# Fitting a helix to a TetR family regulator

How do you hold on to a surface where greasy side chains lie between charged ones? A binder has to cover the nonpolar atoms while leaving the charges either water or a partner. That was the problem posed by this largely helical site on a TetR family transcriptional regulator from Caulobacteraceae. Every structure and binding outcome here is a computed prediction, with no measurement behind it.

The target sequence: MKSPALRVPKSRSPRKPKGQGAERREEILDAAQGLFAQKGVHAVSTRQIAEIAGISQPALYAYFATKDDIAAELCVRAFAILAERMAAARVGYTPTPENFERCLRVYIDFGLDHPDAYRVAFMLEKSVDGSFLEKTGGRPMIAGKEVFAVFVEMVGELHARGLMAGDDVMAATQSLWAGLHGLVSLLIARPEFPWIDREPLIATHVAMLRRGALK

The starting minibinder, 93 residues long: DEDEDEDEEEDKKAKKLAKIAEKLLKGLEKLDLEEIAKNPKRIKKVEKIIKKIEALLEGFKDNPAFRRDYRLLYFDLIQYKYELKSAVRRASS

Predicted structure:
């Protein structure tokens, strides 16, 4: 399979790397994201994606060889958005309980601001036989590890400063992620549940995570 | 341009430190952790190498060009430290 980047027209001077192919590629991804989030990955065909994107199925094939490649790129894109938000939040960052809470909020805000991306990357099953990562060269796992490593570093910084309640950085980070994911996934998947107001709910949840993780 | 020469030298140093840290960590990952966990002298040897990796990571953690390398190696090291602690716990029960 050829990478779409290998077919991008020569960039314009001075080094403007985005060609017309990149714009079309994003339109395909946006169409696929909406369909996957609505129907699940298995129920969507590349024909349906092409129709929403306003192109022929053969034209879509020139950008993505398989539905799994599209799903993988959507995962990578979602992880990149989260990574960018975390990077922005860490400009001038010092490891304090308040900044820790703010970073937990960044995760929650990302999922609620991008619910379709979150659903595709973190909630929907991509393959029932476990072959998705093999078929996609492990790209979603690599991108996901890169984002998760930001949180491991954050917890490690607090641990190094004696601010953590426990000694196990990896256990604390995974537990924090489970708590963050639990709230975000429930809010996305169960909008009909009689939730309290969003801001008090998030504030309470983040405060509980802080109290459990920090001294 | 003078700033570029200093940045290139700093990047060359960071690249070398990252390569050494990665090589040491991969060497640790090849070891039979269950067997190491049974021997206090071997545990101390592994902990000494971990400290060396930590010092190498510290040497380039603030280099913007190697921020990703640092973060991923730090993650792998923390994962390895967890695995070692877990193996030691199992060996003592």
């Amino acid at each position: 399979m050829k990478s779409p980047a290998l077919r991008v027209p020569k960039s314009r001077s001075p080094r403007k790397p985005k060609g017309q192919g990149a714009e079309r590629r994003e339109e395909i991804l946006d169409a696929a994201q909406g369909l996957f989030a609505q129907k699940g990955v298995h129920a969507v065909s590349t024909r349906q994606i092409a129709e929403i994107a306003g192109i022929s199925q053969p034209a879509l094939y020139a950008y993505f060889a398989t539905k799994d490649d599209i799903a993988a790129e959507l995962c990578v894109r979602a992880f990149a958005i989260l990574a960018e938000r975390m990077a922005a939040a860490r400009v001038g960052y010092t490891p304090t309980p308040e900044n820790f809470e703010r970073c937990l909020r960044v995760y929650i805000d990302f999922g609620l601001d991008h619910p379709d991306a979150y659903r595709v990357a973190f909630m929907l099953e991509k393959s029932v036989d476990g072959s998705f990562l093999e078929k996609t060269g492990g790209r979603p796992m690599i991108a996901g590890k890169e984002v998760f490593a930001v949180f491991v570093e954050m917890v490690g910084e607090l641990h190094a400063r004696g601010l953590m309640a426990g000694d196990d950085v990896m256990a604390a980070t995974q537990s924090l992620w489970a708590g963050l994911h639990g709230l975000v996934s429930l809010l996305i998947a169960r909008p009909e549940f009689p939730w309290i107001d969003r801001e008090p709910l998030i504030a309470t949840h983040v405060a509980m995570l802080r109290r459990g993780a920090l001294k | 341009d003078e700033d570029e020469d200093e940045d290139e030298e700093e990047d060359k140093k960071a690249k070398k430190l990252a390569k050494i840290a990665e090589k040491l960590l991969k060497g640790l990952e090849k070891l039979d952790l269950e067997e190491i966990a049974k021997n206090p002298k071997r545990i101390k040897k592994v902990e000494k190498i971990i400290k060396k990796i930590e010092a190498l990571l510290e040497g380039f953690k603030d280099n913007p060009a190697f921020r990703r390398d640092y973060r991923l190696l730090y993650f792998d090291l923390i994962q390895y430290k967890y695995e070692l602690k877990s193996a030691v716990r199992r060996a003592s029960s």

The binder met the target with its fourth helix. Each design added a pair of replacements to the current lead, initially this starting sequence, and was compared with it.

## L57A/F75V

Leu57, in the binder's third helix, had no steady target contact, while Phe75 lay against the target's Lys145, Phe148, Ala149, Val152 and Met170. The predicted outcome of L57A/F75V was a loss of affinity. No reliable pose emerged, so there were no new contacts to explain why.

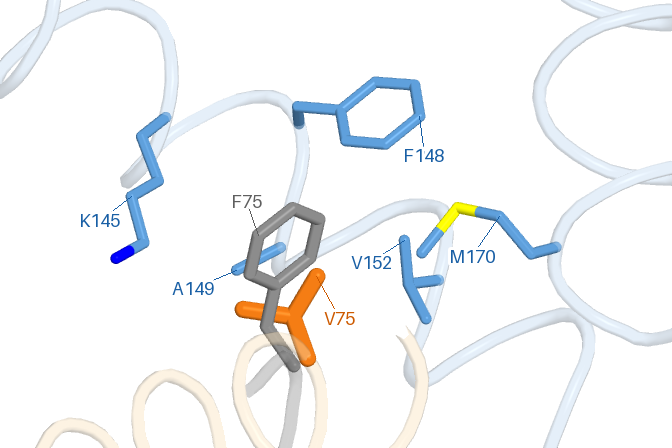
F75V near target Lys145, Phe148 and Met170, with the old side chain gray, the new orange and the target's residues blue. Here and below, any dashes link polar atoms that lie close in one sampled model; the description keeps to bonds found in a majority of the models.

## R71H/F75L

The binder's Arg71 rested on target Ala149 and Val150 and formed a salt bridge with Glu153, one helical turn from the broadly packed Phe75. Introducing R71H/F75L greatly decreased predicted affinity. The complex could not be placed with confidence. Histidine is shorter than arginine and mostly neutral, which may have mattered, but the ring at 75 had gone too.

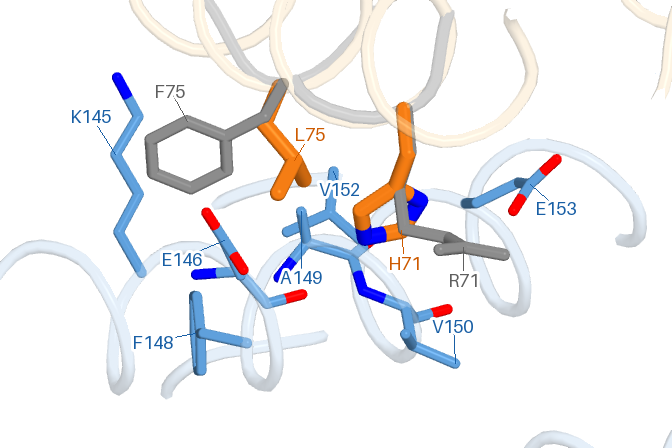
R71H/F75L laid onto the earlier pose, near target Phe148, Ala149 and Glu153.

## R71G/K85Q

Here Arg71 gave up its side chain entirely, and the binder's Lys85, which only grazed target Asp167, became glutamine. The modelled interaction weakened sharply. Again the pose was uncertain. Glycine offers neither packing nor charge and tends to loosen helices, making it the likelier culprit.

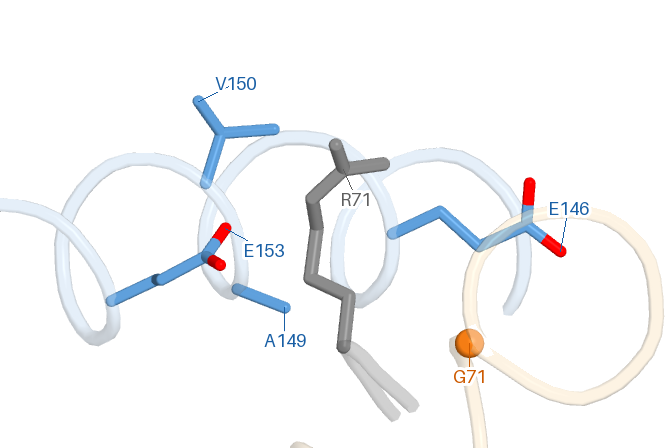
R71G laid onto the earlier pose, near target Ala149, Val150 and Glu153.

## F75V/I78Y

The binder's Phe75 and Ile78 shared target Val152 and Met170, and Ile78 also reached Val169. F75V/I78Y left a binder predicted to be stronger, which became the current lead.

Val75 touched Lys145 and Ala149, and Tyr78 covered Val152 and Val169. Binder Lys85 gained a hydrogen bond to the Asp167 backbone. Arg67 and Arg71 lost their salt bridges to Glu153, but Arg67 also escaped the like charge of target Arg90. Since F75V had fared poorly beside L57A, context evidently counted: perhaps the smaller residue suited a larger neighbour at 78.

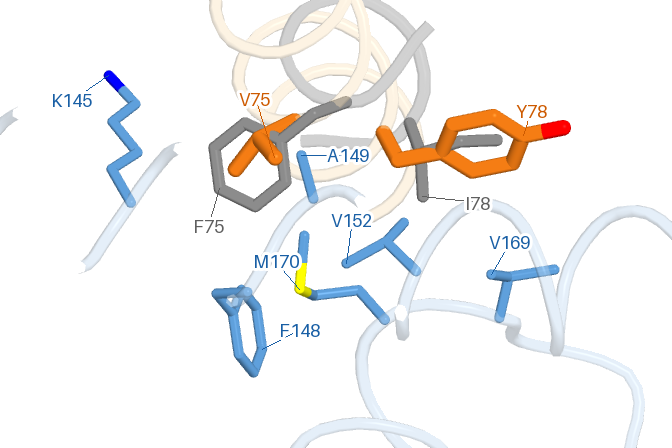
F75V/I78Y near target Lys145, Ala149, Val152 and Val169.

## G59R/Y82H

Gly59, in the binder's third helix, made no lasting target contact, and Tyr82 leaned on target Asp168. The predicted consequence of G59R/Y82H was a gain in affinity, and both replacements were carried forward.

His82 kept the packing and added a hydrogen bond to Asp168, while Lys85 lost a salt bridge there and settled against Asp167. A compact hydrogen-bond donor plausibly suited this acidic loop. Arg59 stayed clear of the target, though it might have steadied its own helix.

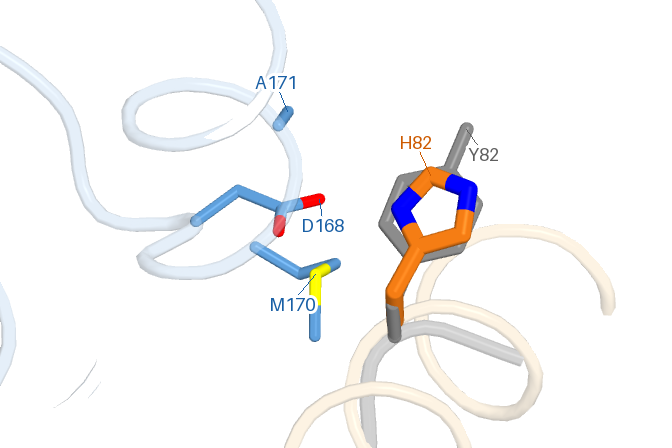
Y82H near target Asp168, Met170 and Ala171.

## E58R/K85Q

Glu58, also in the third helix, had no regular partner on the target. Lys85 hydrogen-bonded to the Asp167 backbone and packed against both loop aspartates. For E58R/K85Q, the predicted outcome was a large loss of affinity.

Gln85 only brushed Asp167, and Arg58 found no contact. Binder Arg68 lost target Glu146, and Tyr70 lost its hydrogen bond to Glu153, although Arg71 regained its salt bridge. Such scattered changes suggested a shifted helix, without showing which replacement moved it.

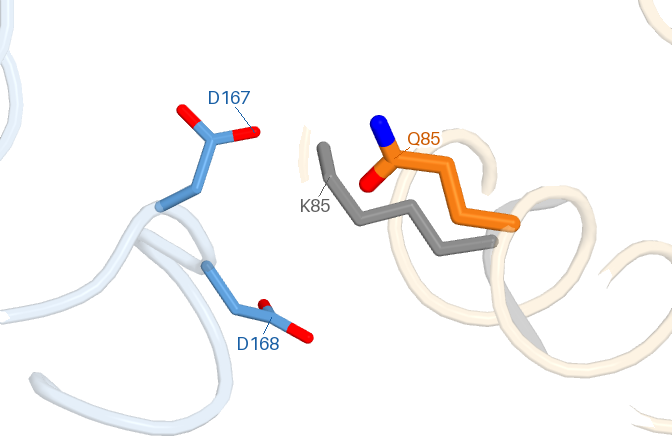
K85Q near target Asp167 and Asp168.

## L72Q/Y78F

The binder's Leu72 lay on target Lys145 and Glu146, and Tyr78 on Val152 and Val169. Introducing L72Q/Y78F lowered predicted affinity steeply. There was no dependable pose to inspect. Lysine and glutamate have nonpolar stems that leucine may cover better than glutamine, but the missing tyrosine hydroxyl could also have contributed.

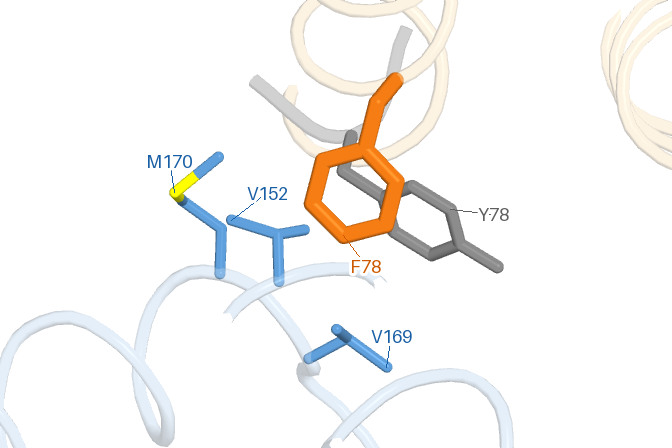
Y78F laid onto the earlier pose, near target Val152, Val169 and Met170.

## Y70L/R71G

Binder Tyr70 packed against and hydrogen-bonded to target Glu153, while Arg71 covered Ala149 and Val150. Once Y70L/R71G was introduced, the computed interaction weakened greatly. Leu70 lost touch with the target and Gly71 scarcely reached Ala149. Tyr78 picked up Met170, apparently too little to repay the stripping of two adjacent positions.

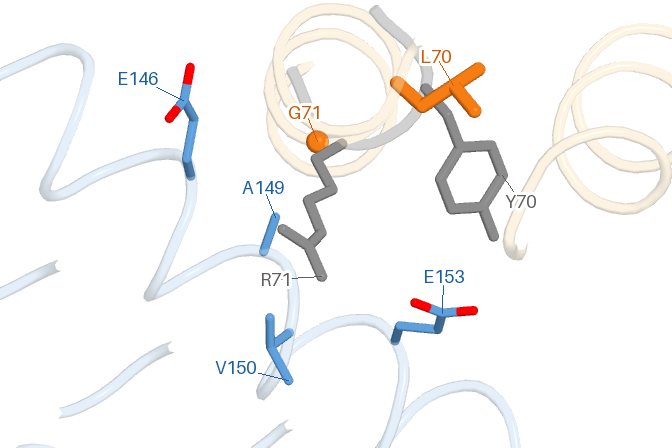
Y70L/R71G near target Ala149, Val150 and Glu153.

## V75S/K85Q

The binder's Val75 sat against target Lys145, Phe148 and Ala149, with Lys85 still on the aspartate loop. V75S/K85Q left a binder predicted to be weaker.

Ser75 touched Ala149 and Val152, and Gln85 hardly met Asp167. Binder Arg67 gained salt bridges to Glu153 and Glu157, but the Arg68 bridge and Tyr70 hydrogen bond disappeared. A small polar hydroxyl was probably a poor match for this nonpolar patch.

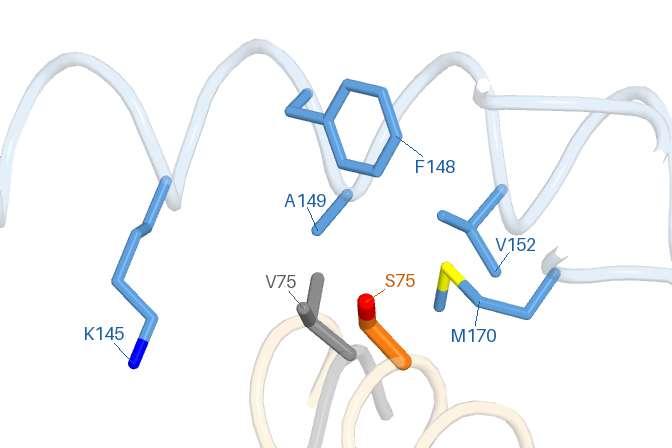
V75S near target Phe148, Ala149 and Val152.

## R68F/L72R

Binder Arg68 packed and formed a salt bridge with target Glu146, beside Leu72 on Lys145 and Glu146. The predicted consequence of R68F/L72R was a large drop in affinity. Phe68 still touched Glu146 but could not pair with its charge, and Arg72 made only glancing contact with Lys145, another cation. Trading the places of charge and grease seemed to suit neither position.

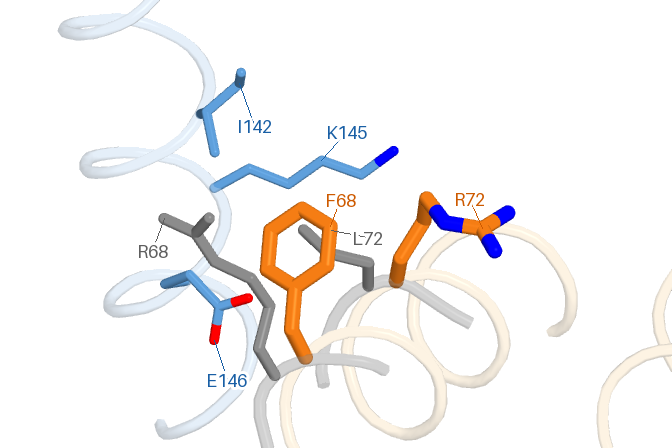
R68F/L72R near target Ile142, Lys145 and Glu146.

## Y70N/L72T

This design shortened the binder's Tyr70, a partner of target Glu153, and Leu72, which spanned Lys145 and Glu146. The predicted outcome was a severe loss of affinity.

Asn70 had no steady contact, and Thr72 kept only Lys145. Binder Arg67 bridged to Glu153 and Glu157, and Gln79 hydrogen-bonded to Gln174, but Arg68 lost Glu146 and Lys85 its backbone bond. New polar contacts apparently could not make up for the lost ones and the thinner packing.

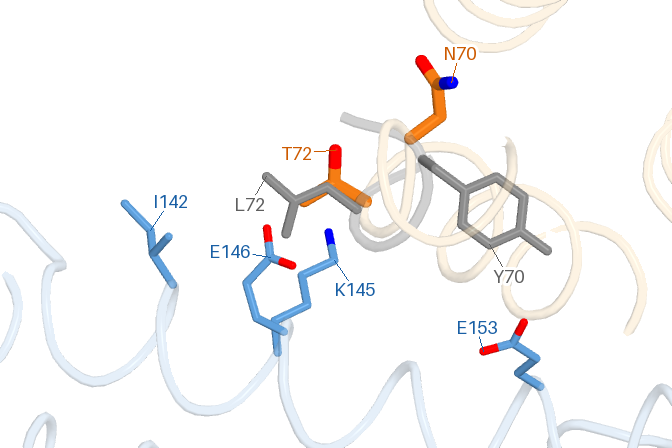
Y70N/L72T near target Lys145, Glu146 and Glu153.

## L57A/Y74L

Leu57 still had no steady target contact, whereas the binder's Tyr74 lay across target Val152 and Glu153. Introducing L57A/Y74L increased predicted affinity, and this design became the current lead.

Leu74 kept Glu153, Val75 reached Val152, and Ala57 stayed off the interface. Arg71 recovered its salt bridge to Glu153, though near the like-charged Arg90, and Tyr70 lost its hydrogen bond. The smaller side chain at 74 may have let its neighbours settle, but its effect was not separated from that of L57A.

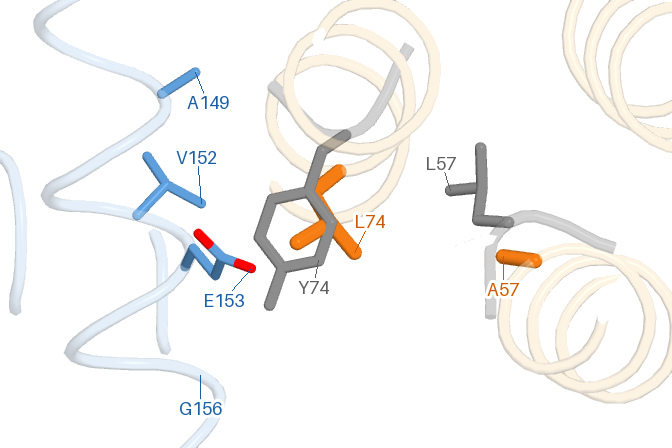
L57A/Y74L, with target Ala149, Val152 and Glu153 drawn.

## E54L/K85Q

Glu54, in the binder's third helix, made no steady target contact. Lys85 now held target Asp167 through both a backbone hydrogen bond and a salt bridge. With E54L/K85Q, the modelled interaction persisted about unaltered, and the current lead stayed.

Leu54 found no partner, and Val75 lost Phe148. Gln85 hydrogen-bonded to both the backbone and side chain of Asp167, so a neutral donor could apparently stand in for the charge.

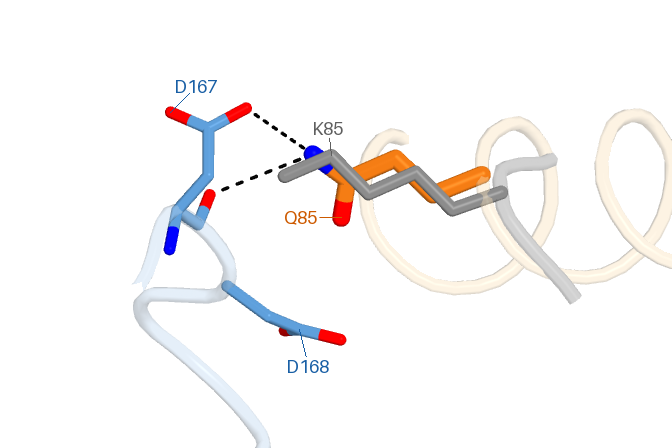
K85Q near target Asp167 and Asp168.

## K13A/K85Q

Lys13, in the binder's first helix, had no steady hold on the target, while Lys85 gripped Asp167. K13A/K85Q left a binder predicted to be about equally good, and was not adopted. Ala13 made no contact, and Gln85 merely skimmed Asp167 and Asp168, suggesting that this lead depended little on the bonds at 85.

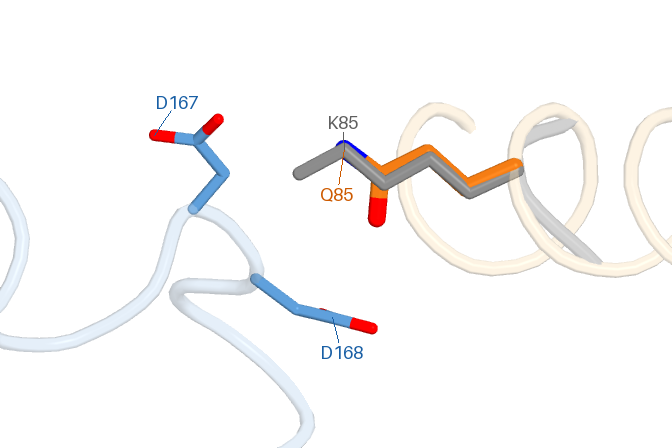
K85Q near target Asp167 and Asp168, with the old binder laid onto the new pose.

## R68F/L72P

The binder's Arg68 still paired with target Glu146, and Leu72 still covered Lys145 and Glu146. The predicted consequence of R68F/L72P was a heavy loss of affinity. Neither new residue kept a steady contact. Besides the missing salt bridge, proline lacks the backbone NH that a helix needs and probably distorted this stretch.

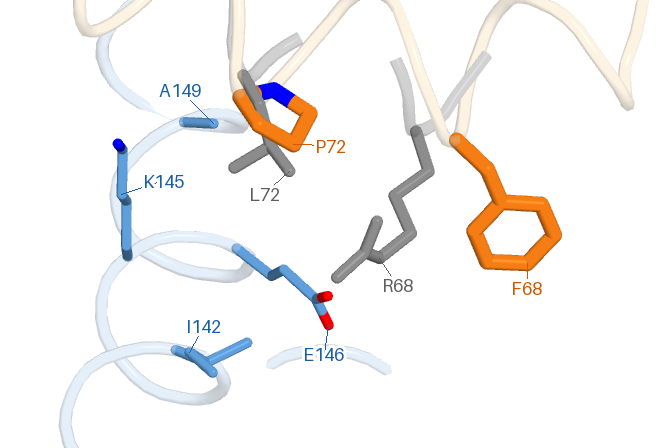
R68F/L72P near target Ile142, Lys145 and Glu146.

## R68K/K85Q

This design replaced the binder's Arg68 and Lys85, the salt-bridge partners of target Glu146 and Asp167 respectively. The predicted outcome was essentially no change in affinity, so the current lead stood. Lys68 preserved both packing and salt bridge, and Gln85 kept the backbone hydrogen bond. A long cation seemed sufficient at 68.

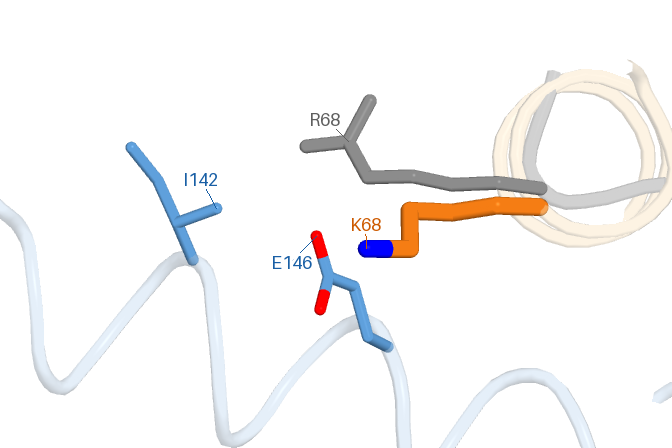
R68K near target Ile142 and Glu146.

## L72A/L74I

Binder Leu72 rested on target Lys145 and Glu146, and Leu74 on Glu153. Introducing L72A/L74I decreased predicted affinity. Ile74 still packed on Glu153, but Ala72 no longer held the target and Val75 lost Phe148. The lost reach at 72 was the more likely cause.

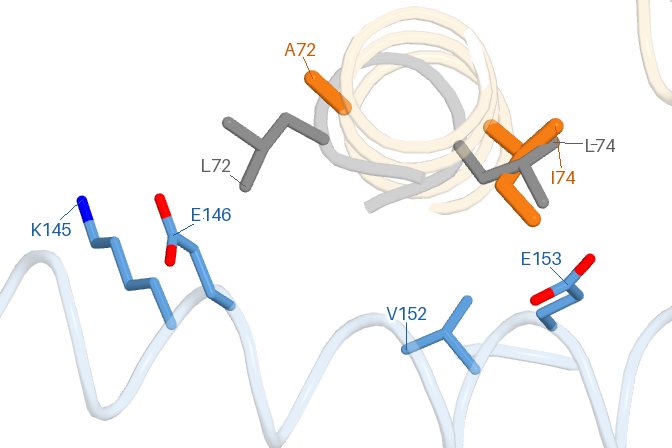
L72A/L74I near target Lys145, Glu146 and Glu153.

## What this target wants

The best design was the lead formed by L57A/Y74L, which also carried F75V/I78Y and G59R/Y82H. Its interface was modelled with confidence, and it was predicted to bind far better than the start.

Its sequence: DEDEDEDEEEDKKAKKLAKIAEKLLKGLEKLDLEEIAKNPKRIKKVEKIIKKIEALAERFKDNPAFRRDYRLLLVDLYQYKHELKSAVRRASS

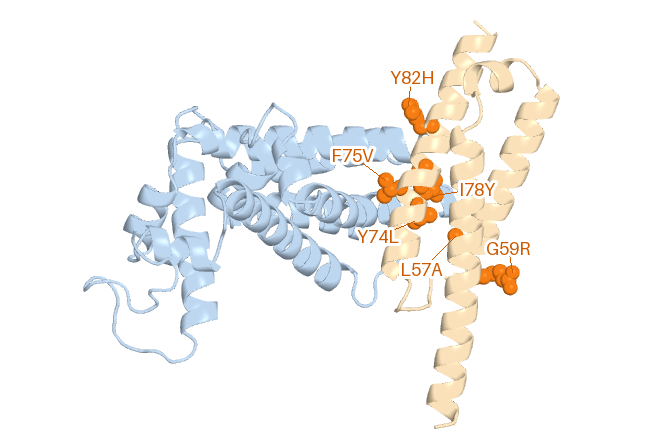
The final complex, target pale blue and binder pale orange, with side chains that differ from the start as orange spheres.

Because replacements came in pairs, preferences at single positions remain inferences. The predictions favored a nonpolar centre on the binder's fourth helix: Leu72 over the stems of target Lys145 and Glu146, Leu74 against Glu153, compact Val75 on Phe148, Ala149 and Val152, and aromatic Tyr78 across Val152, Gly156, Val169 and Met170.

Around that centre they favored matched polar groups: arginine or lysine at 68 for Glu146, Arg71 for Glu153, and His82 for Asp168. Binder Asp76 paired with Lys145 and Gln79 touched Met170, though neither was varied. Position 85 accepted lysine or glutamine in the final lead.

The predictions disfavored phenylalanine at 68, glycine or histidine at 71, serine at 75, and small, polar, charged or helix-breaking residues at 72. Both designs that shortened Tyr70 also fared badly. Extra salt bridges alone did not ensure better predicted binding; the favored designs kept the central packing and placed polar partners around it.